How does a protein grip a largely helical surface where aromatic rings lie beside amides and acids? The rings offer nonpolar area to cover, but polar groups pay for burial unless they find partners. That is the problem a nanobody faces on our target, an aldehyde ferredoxin oxidoreductase C-terminal domain-containing protein.

The target sequence, possibly one domain of it: MNGWANYETWNAALWIGNDEFLYNTAKACVTYREAGIETPWDKFVRCMTDGMIGRHLEKTGDGVAWDDPAIDADEMNEMLWEL

The starting nanobody: QVQLVESGGGLVQAGDSLRLSCAASGRTSSTYPMGWFRQALGKEREFVAVIAAYTSLAYYTDSVKGRFTISRDNAKNTVYLQMNSLKPEDTAVYYCARLKDKYSKEYASEDEYNYWGQGTQVTVSS

Backbone model:
């Protein structure tokens, strides 16, 4: 799907790349993750799904849940490492 | 309110490289995806590439994949198109444009863009 594993992974990348809040959250996850314990994507999913951010943004604006098992975490981490 | 000005076009030989620039002025375009289109003589304007607002996420038409690279420098409010291994078939007027919906999945449709530059001519001789 547009060079990504599937629609869900592509959609997650689209929203992070074009939404200021999501982009800034993703950048923070690269910086403040527990190195050796979690990947940036693990941190991002946890932040978006556990209510810590106070907005309950559990899905992309197109309805893809951040914890959707279809999302390819390796591809998301490849993107996040370049932020 | 937004003005887009392309530059960097010219006459080159097949196999050469060119770098196009798109300078935005007026209201900021740094929060929107930005694209390049091209129009060859006698043809419809076609999608070339688009880049995301905040990341390096980009999409390309198949005929330019591996040869063209879109990038941006938001501090300079400028988008670039690096064109390598140019072919005569790349001859066209190149336009930059701003996507009107930040989250549009229809990024290859020219109807999804609401501001356009005047274009810069690229001519590739064999």
């Amino acid at each position: 799907m547009n060079g990504w594993a599937n629609y869900e992974t592509w959609n997650a990348a689209l929203w992070i790349g074009n939404d200021e809040f999501l982009y800034n959250t993703a950048k923070a996850c690269v910086t403040y993750r527990e190195a050796g314990i979690e990947t940036p994507w693990d941190k991002f999913v946890r932040c978006m799904t556990d209510g810590m951010i106070g907005r309950h943004l559990e899905k992309t604006g197109d309805g893809v849940a951040w914890d959707d098992p279809a999302i390819d975490a390796d591809e998301m981490n490849e993107m996040l490492w370049e932020l | 309110q937004v003005q887009l000005v392309e530059s960097g076009g010219g006459l080159v030989q097949a196999g050469d490289s060119l770098r196009l620039s798109c300078a935005a002025s007026g209201r900021t375009s740094s929060t929107y995806p930005m694209g390049w289109f091209r129009q060859a003589l006698g043809k419809e304007r076609e999608f070339v590439a688009v880049i995301a607002a905040y990341t390096s996420l980009a999409y390309y038409t198949d005929s330019v994949k591996g040869r063209f690279t879109i990038s941006r420098d938001n501090a300079k409010n400028t988008v670039y198109l690096q064109m390598n291994s140019l072919k005569p078939e790349d001859t066209a007027v190149y336009y930059c444009a701003r996507l009107k919906d930040k989250y549009s999945k229809e990024y290859a449709s020219e109807d999804e863009y609401n501001y356009w530059g005047q274009g810069t001519q690229v001519t590739v001789s064999s």

All structures and binding effects here are computed rather than measured, and may be mistaken. Numbering runs sequentially along each chain, without an antibody scheme.

At the start, the nanobody's CDR2 lies against the target's Gly17 and Asn18 and extends to Trp4 and Trp10, while CDR3 reaches target residues including Asp19 and Asp62. Every mutation is in the nanobody, and each mutant is made from, and compared with, the best design so far: the baseline.

Does Y59F hold the target more firmly than the baseline does? No, it is predicted to hold about as firmly, so we keep tyrosine. This CDR2 residue rests against the target's Asn2 and Trp10 and hydrogen-bonds to Trp10. Phenylalanine gives up the bond but keeps the packing, which suggests that the hydroxyl adds little in this design.

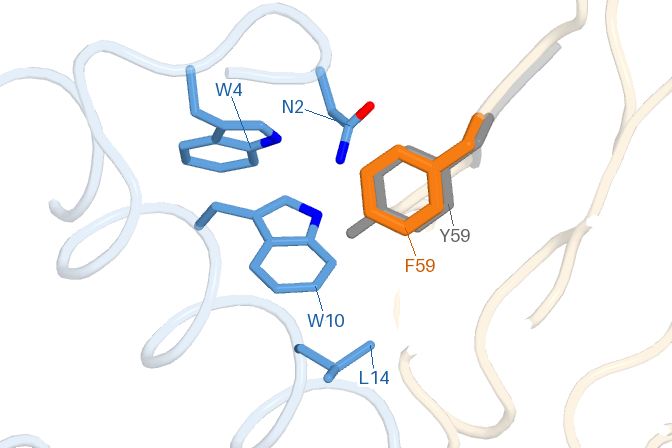
Y59F beside the target's Asn2, Trp4 and Trp10, with the old side chain gray, the new one orange and target residues blue. Throughout, dashed lines are the polar contacts of just the one model drawn; only those that persist from model to model count as bonds in the text.

Is L57I worth making if we want tighter binding? Yes, the prediction improves, and this becomes the baseline. In CDR2, leucine touches the target's Trp4 and Ala13; isoleucine also reaches Met79. The nanobody's Tyr59 gains packing and a hydrogen bond with Trp4 too. Branching nearer the backbone may fit this nonpolar patch better and help seat the neighboring ring.

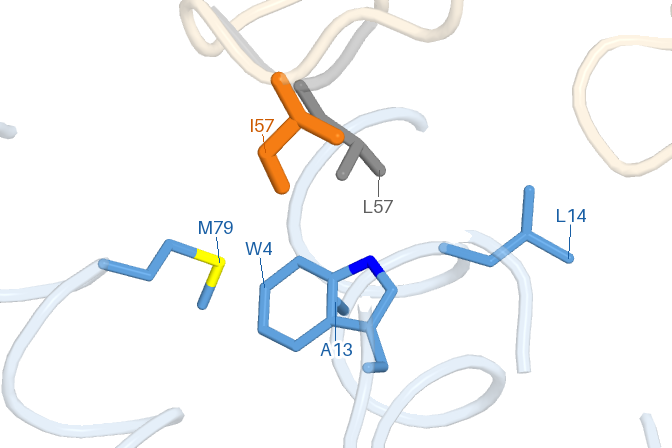
L57I with the target's Trp4, Ala13 and Met79.

Are I57N, L99P and K102L together likely to harm binding? No, they are predicted to help, and all three carry forward. Asn57 only grazes the patch that isoleucine covered. In CDR3, position 99 has no steady contact before or after, and Leu102 keeps lysine's backbone hydrogen bond to the target's Asn18. The nanobody's Tyr107 now packs against the target's Asn2 and Trp10. Perhaps CDR3 settles better, but we cannot credit any single mutation.

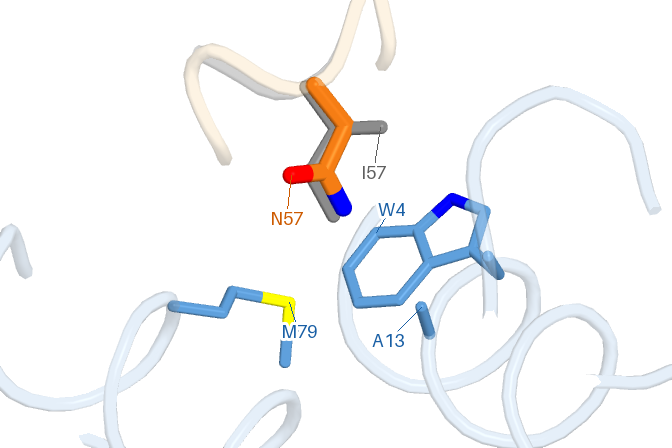
I57N with the target's Trp4, Ala13 and Met79.

Does K105L improve on the baseline? No, it is a large predicted step backward. This CDR3 lysine lies along the target's Trp10, hydrogen-bonds to Tyr7 and forms a salt bridge with Asp62. Leucine keeps only the Trp10 packing, and the nanobody's Tyr107 loses its hold on Asn2 and Trp10. Hydrocarbon alone apparently cannot replace a chain with a charged tip.

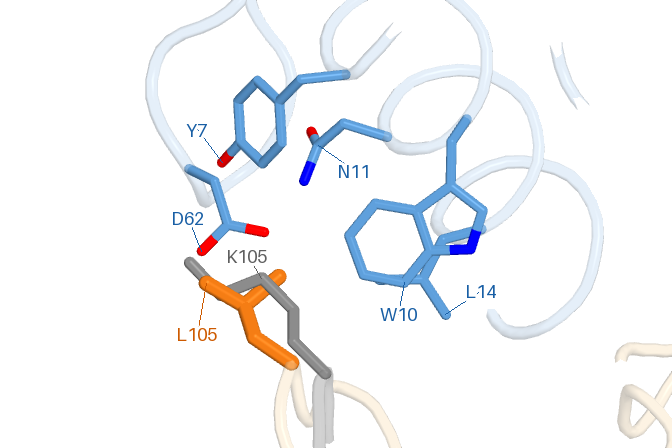
K105L among the target's Tyr7, Trp10 and Asp62.

Are P33V, Y59I and L102I tolerated together? No, predicted affinity falls sharply. In the baseline, Pro33 of CDR1 and Leu102 both meet the target's Asn18, while Tyr59 hydrogen-bonds to Trp4 and Trp10. Isoleucine has neither tyrosine's ring nor its hydroxyl, but the mutant has no reliable pose, so the cause stays open.

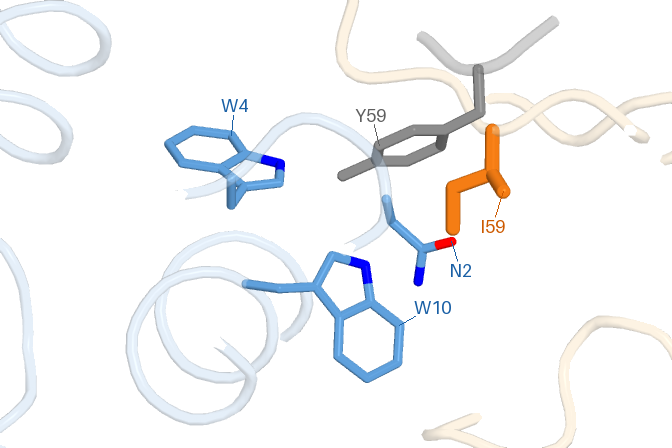
Y59I near the target's Asn2, Trp4 and Trp10.

Would Y54N, S56T and Y107R give a firmer grip? No, the modelled grip is far weaker, with no trustworthy pose. The baseline's Tyr54 in CDR2 spreads over the target's Gly17 through Glu20 and Tyr23, Ser56 just brushes Glu82, and Tyr107 covers Asn2 and Trp10. Removing two rings at once could plausibly loosen both ends of the interface.

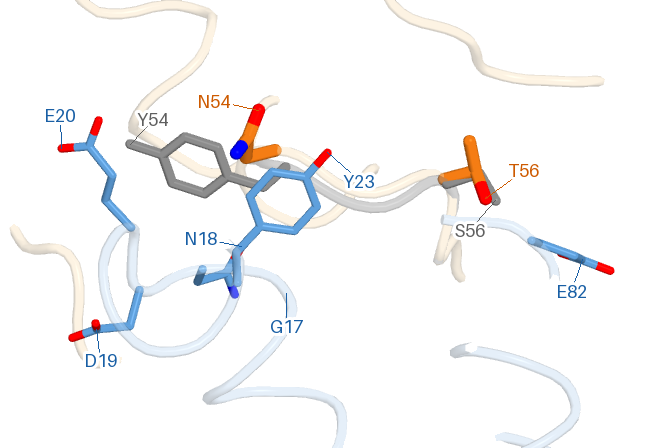
Y54N and S56T laid onto the baseline pose, near the target's Gly17 to Glu20, Tyr23 and Glu82.

Should we synthesize the mutant with Y54L, Y103I and S104N? No, it is expected to bind much worse. Besides the broad Tyr54 contact, it alters Tyr103 in CDR3, which packs against the target's Trp15, Asn18 and Asp19 and hydrogen-bonds to Asp19. The nanobody's Ser104 only skims Leu14 on the target. Aliphatic chains may be poor substitutes for those flat rings, though no dependable pose shows us.

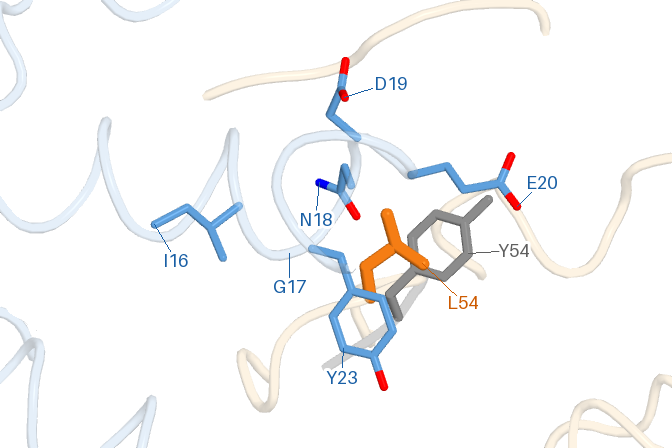
Y54L laid onto the baseline pose, beside the target's Gly17 to Glu20 and Tyr23.

Is A53G likely to do harm? Yes, predicted binding weakens. The backbone of this CDR2 residue hydrogen-bonds to the target's Gly17 backbone and to Asn18, and glycine keeps both bonds. The contacts therefore do not explain the loss; glycine's flexibility might make the bound loop shape costlier to adopt.

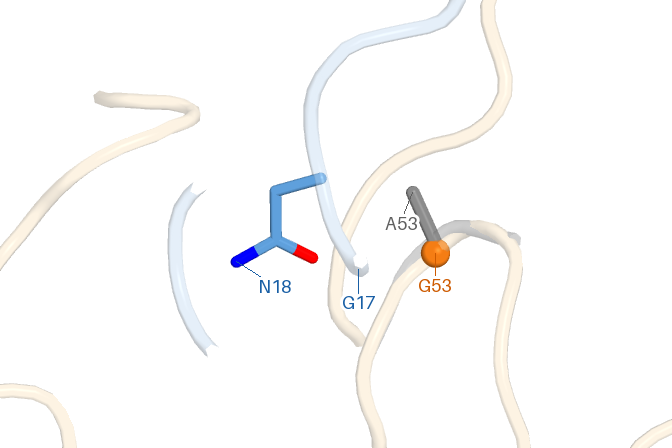
A53G beside the target's Gly17 and Asn18.

Do N57I, Y59V and Y103L make an advance? No, the computed result is a major setback. Ile57 regains the target's Trp4 and Ala13, but Val59 loses Trp4 and both of tyrosine's hydrogen bonds. Leu103 touches the target's Leu14 and Asn18, without the Asp19 bond. The nanobody's Leu102 now packs against Trp15 and Asp19 but loses its bond to Asn18, and Lys105 trades its Tyr7 bond for a backbone bond to Asp62. The new contacts seem not to repay the lost ones.

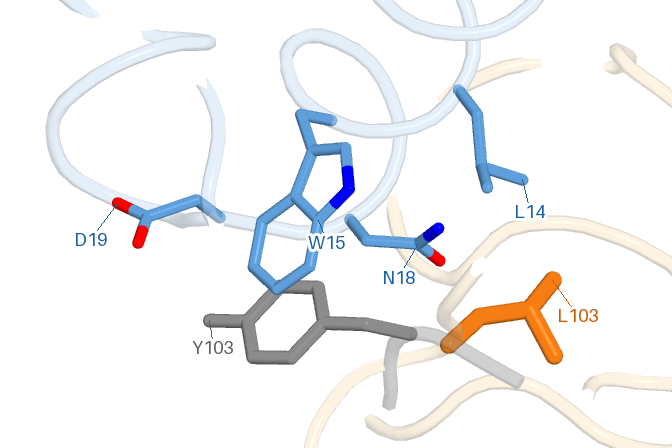
Y103L among the target's Leu14, Trp15, Asn18 and Asp19.

Can the nanobody take L102G, Y103F and K105L without losing affinity? No, the predicted loss is severe, and no credible pose emerges. The mutations remove the hydroxyl that meets the target's Asp19 and the charge that meets Asp62, and may loosen the backbone beside Asn18. Since K105L is already very costly alone, we learn little about the other two.

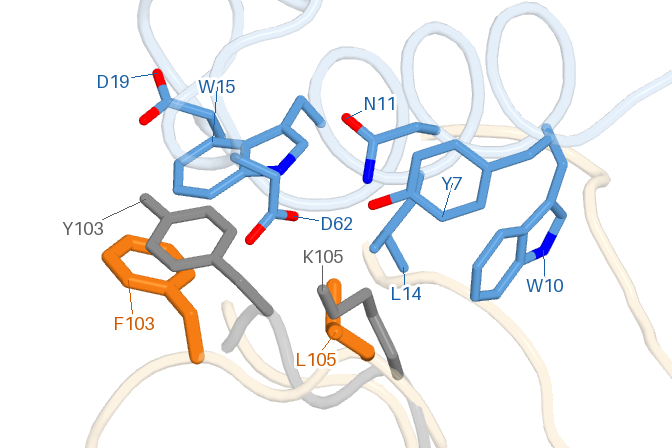
Y103F and K105L laid onto the baseline pose, near the target's Tyr7, Trp10, Trp15, Asp19 and Asp62.

Does K105F bind more firmly than the baseline? No, far less firmly by prediction, and without a convincing pose. A phenyl ring might in principle stack on the target's Trp10, but it cannot supply lysine's bonds to Tyr7 and Asp62, which is probably the trouble.

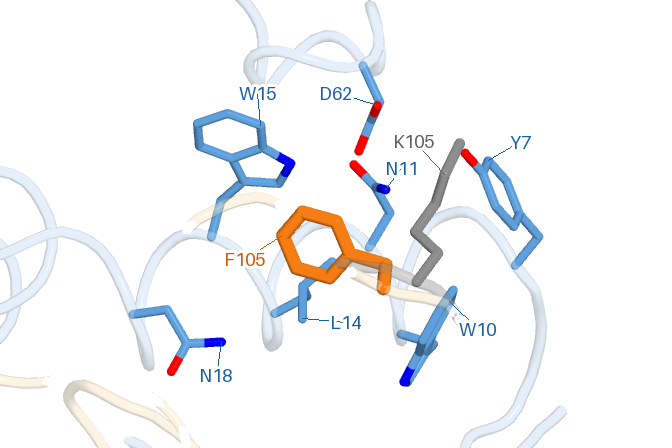
K105F laid onto the baseline pose, among the target's Tyr7, Trp10 and Asp62.

Is K105R worth making? No, it is expected to bind worse, though the drop is smaller than with leucine or phenylalanine. Arginine keeps the packing on the target's Trp10 and the Asp62 salt bridge. It loses the Tyr7 hydrogen bond, however, and the nanobody's Tyr59 loses its bond to Trp10. Charge seems to matter, and so does the shape of the group carrying it.

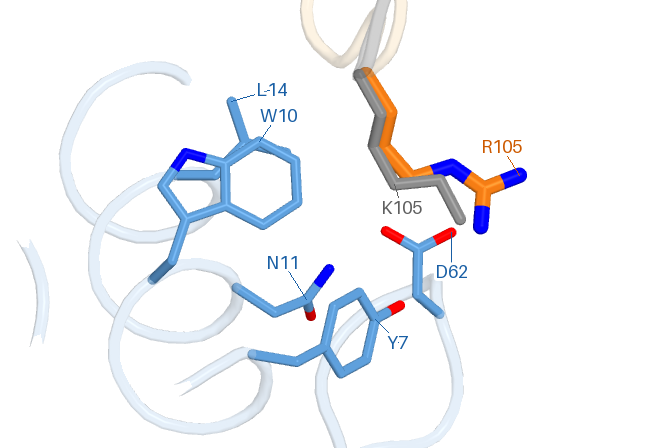
K105R with the target's Tyr7, Trp10 and Asp62.

Would A53I, S56D and Y107W hurt binding? Yes, badly, according to the prediction. Ile53 keeps its backbone bonds and adds packing on the target's Asn18. Asp56 makes no steady contact, possibly repelled by the target's Glu82. Trp107 still touches the target's Asn2 but loses that hydrogen bond and the Trp10 packing. The bonds from the nanobody's Tyr59 to Trp4 and Lys105 to Tyr7 also vanish. We cannot divide the blame.

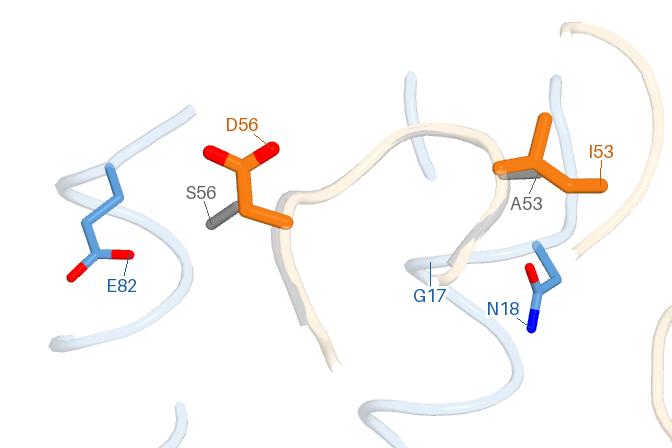
A53I and S56D near the target's Gly17, Asn18 and Glu82.

Is K105N an improvement? No, it is predicted to be much worse. Asparagine touches the target's Trp10 and finds a hydrogen bond to Asn11, but lets go of Tyr7 and Asp62. The nanobody's Tyr59 and Tyr107 lose their hydrogen bonds, despite some new packing on the target's Trp4 and Leu14. A short, neutral amide apparently lacks the reach and charge needed here.

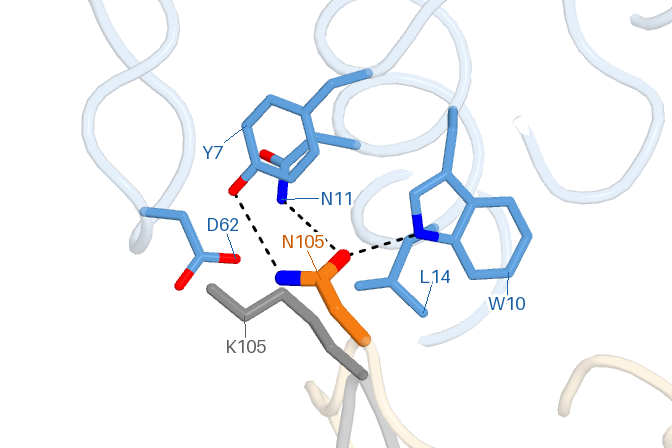
K105N among the target's Tyr7, Trp10, Asn11 and Asp62.

Does affinity survive Y54N, L102Q and Y103W? No, it drops steeply in the prediction. All three positions meet the target's Asn18 in the baseline. A smaller residue at 54 and a larger ring at 103 could spoil the fit around it, but with no reliable pose that remains a guess.

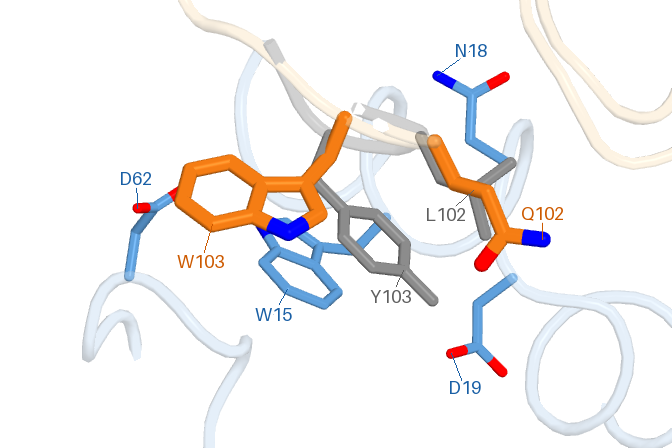
Y103W and L102Q laid onto the baseline pose, near the target's Trp15, Asn18 and Asp19.

Does S56L tighten the hold? No, the modelled hold is far weaker. Serine hardly touches the target's Glu82, and leucine finds no steady partner. Further off, the nanobody's Tyr59 loses its bond to Trp10 and Lys105 its bond to Tyr7. The local contacts do not account for so large an effect; a change in CDR2 shape is one possibility.

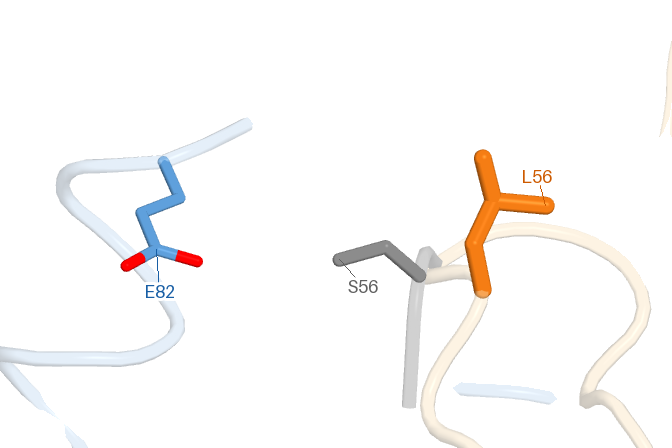
S56L near the target's Glu82.

Would you synthesize the mutant with Y54F, Y59F and L102I? Better not: it is predicted to bind far worse and has no dependable pose. Both rings remain, without their hydroxyls, and the residue bonding to the target's Asn18 becomes branched nearer its backbone. Y59F was neutral earlier, but that was before Tyr59 gained its bond to the target's Trp4, so we cannot clear any of the three.

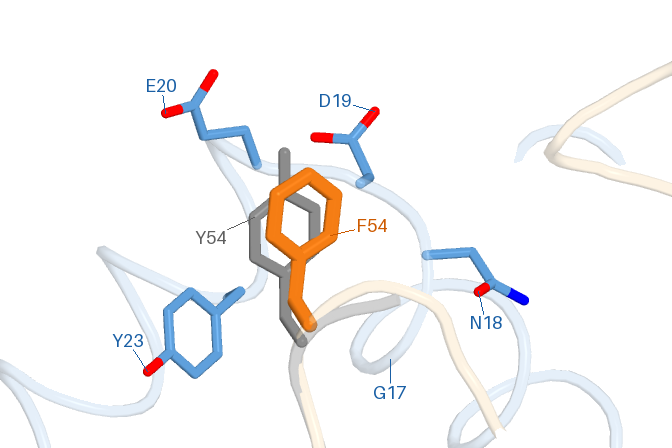
Y54F with the target's Gly17 to Glu20 and Tyr23.

The best design overall carries L57N, L99P and K102L relative to the start. It is predicted to bind better than the starting nanobody, with moderate confidence in the modelled interface.

Its sequence: QVQLVESGGGLVQAGDSLRLSCAASGRTSSTYPMGWFRQALGKEREFVAVIAAYTSNAYYTDSVKGRFTISRDNAKNTVYLQMNSLKPEDTAVYYCARPKDLYSKEYASEDEYNYWGQGTQVTVSS

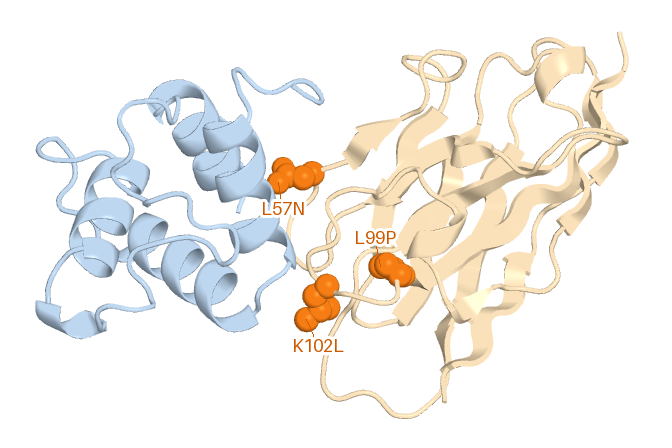
The final complex, with the target pale blue, the nanobody pale orange and side chains that differ from the start as orange spheres.

So what does this target want? The clearest preference in the predictions is for lysine at nanobody position 105, long enough to lie along the target's Trp10 and charged to meet Asp62, while bonding to Tyr7. Arginine falls short, and the neutral replacements tried fall much further.

The predictions also favor Ala53 presenting its backbone to the target's Gly17 and Asn18, with the backbone of nanobody position 102 bonding to Asn18 as well. Tyrosines carry much of the remaining interface: Tyr54 over the target's Gly17 to Tyr23 stretch, Tyr103 at Trp15 and Asp19, Tyr59 at Trp4 and Trp10, and Tyr107 at Asn2 and Trp10. The case for keeping them rests on contacts and combined mutants, so their separate worth is uncertain.

Nanobody position 57 has latitude, with isoleucine favored over leucine and asparagine accepted alongside Pro99 and Leu102. The predictions argue against glycine at 53, leucine in place of the small Ser56, and trading away the nanobody's polar bonds for nonpolar contact.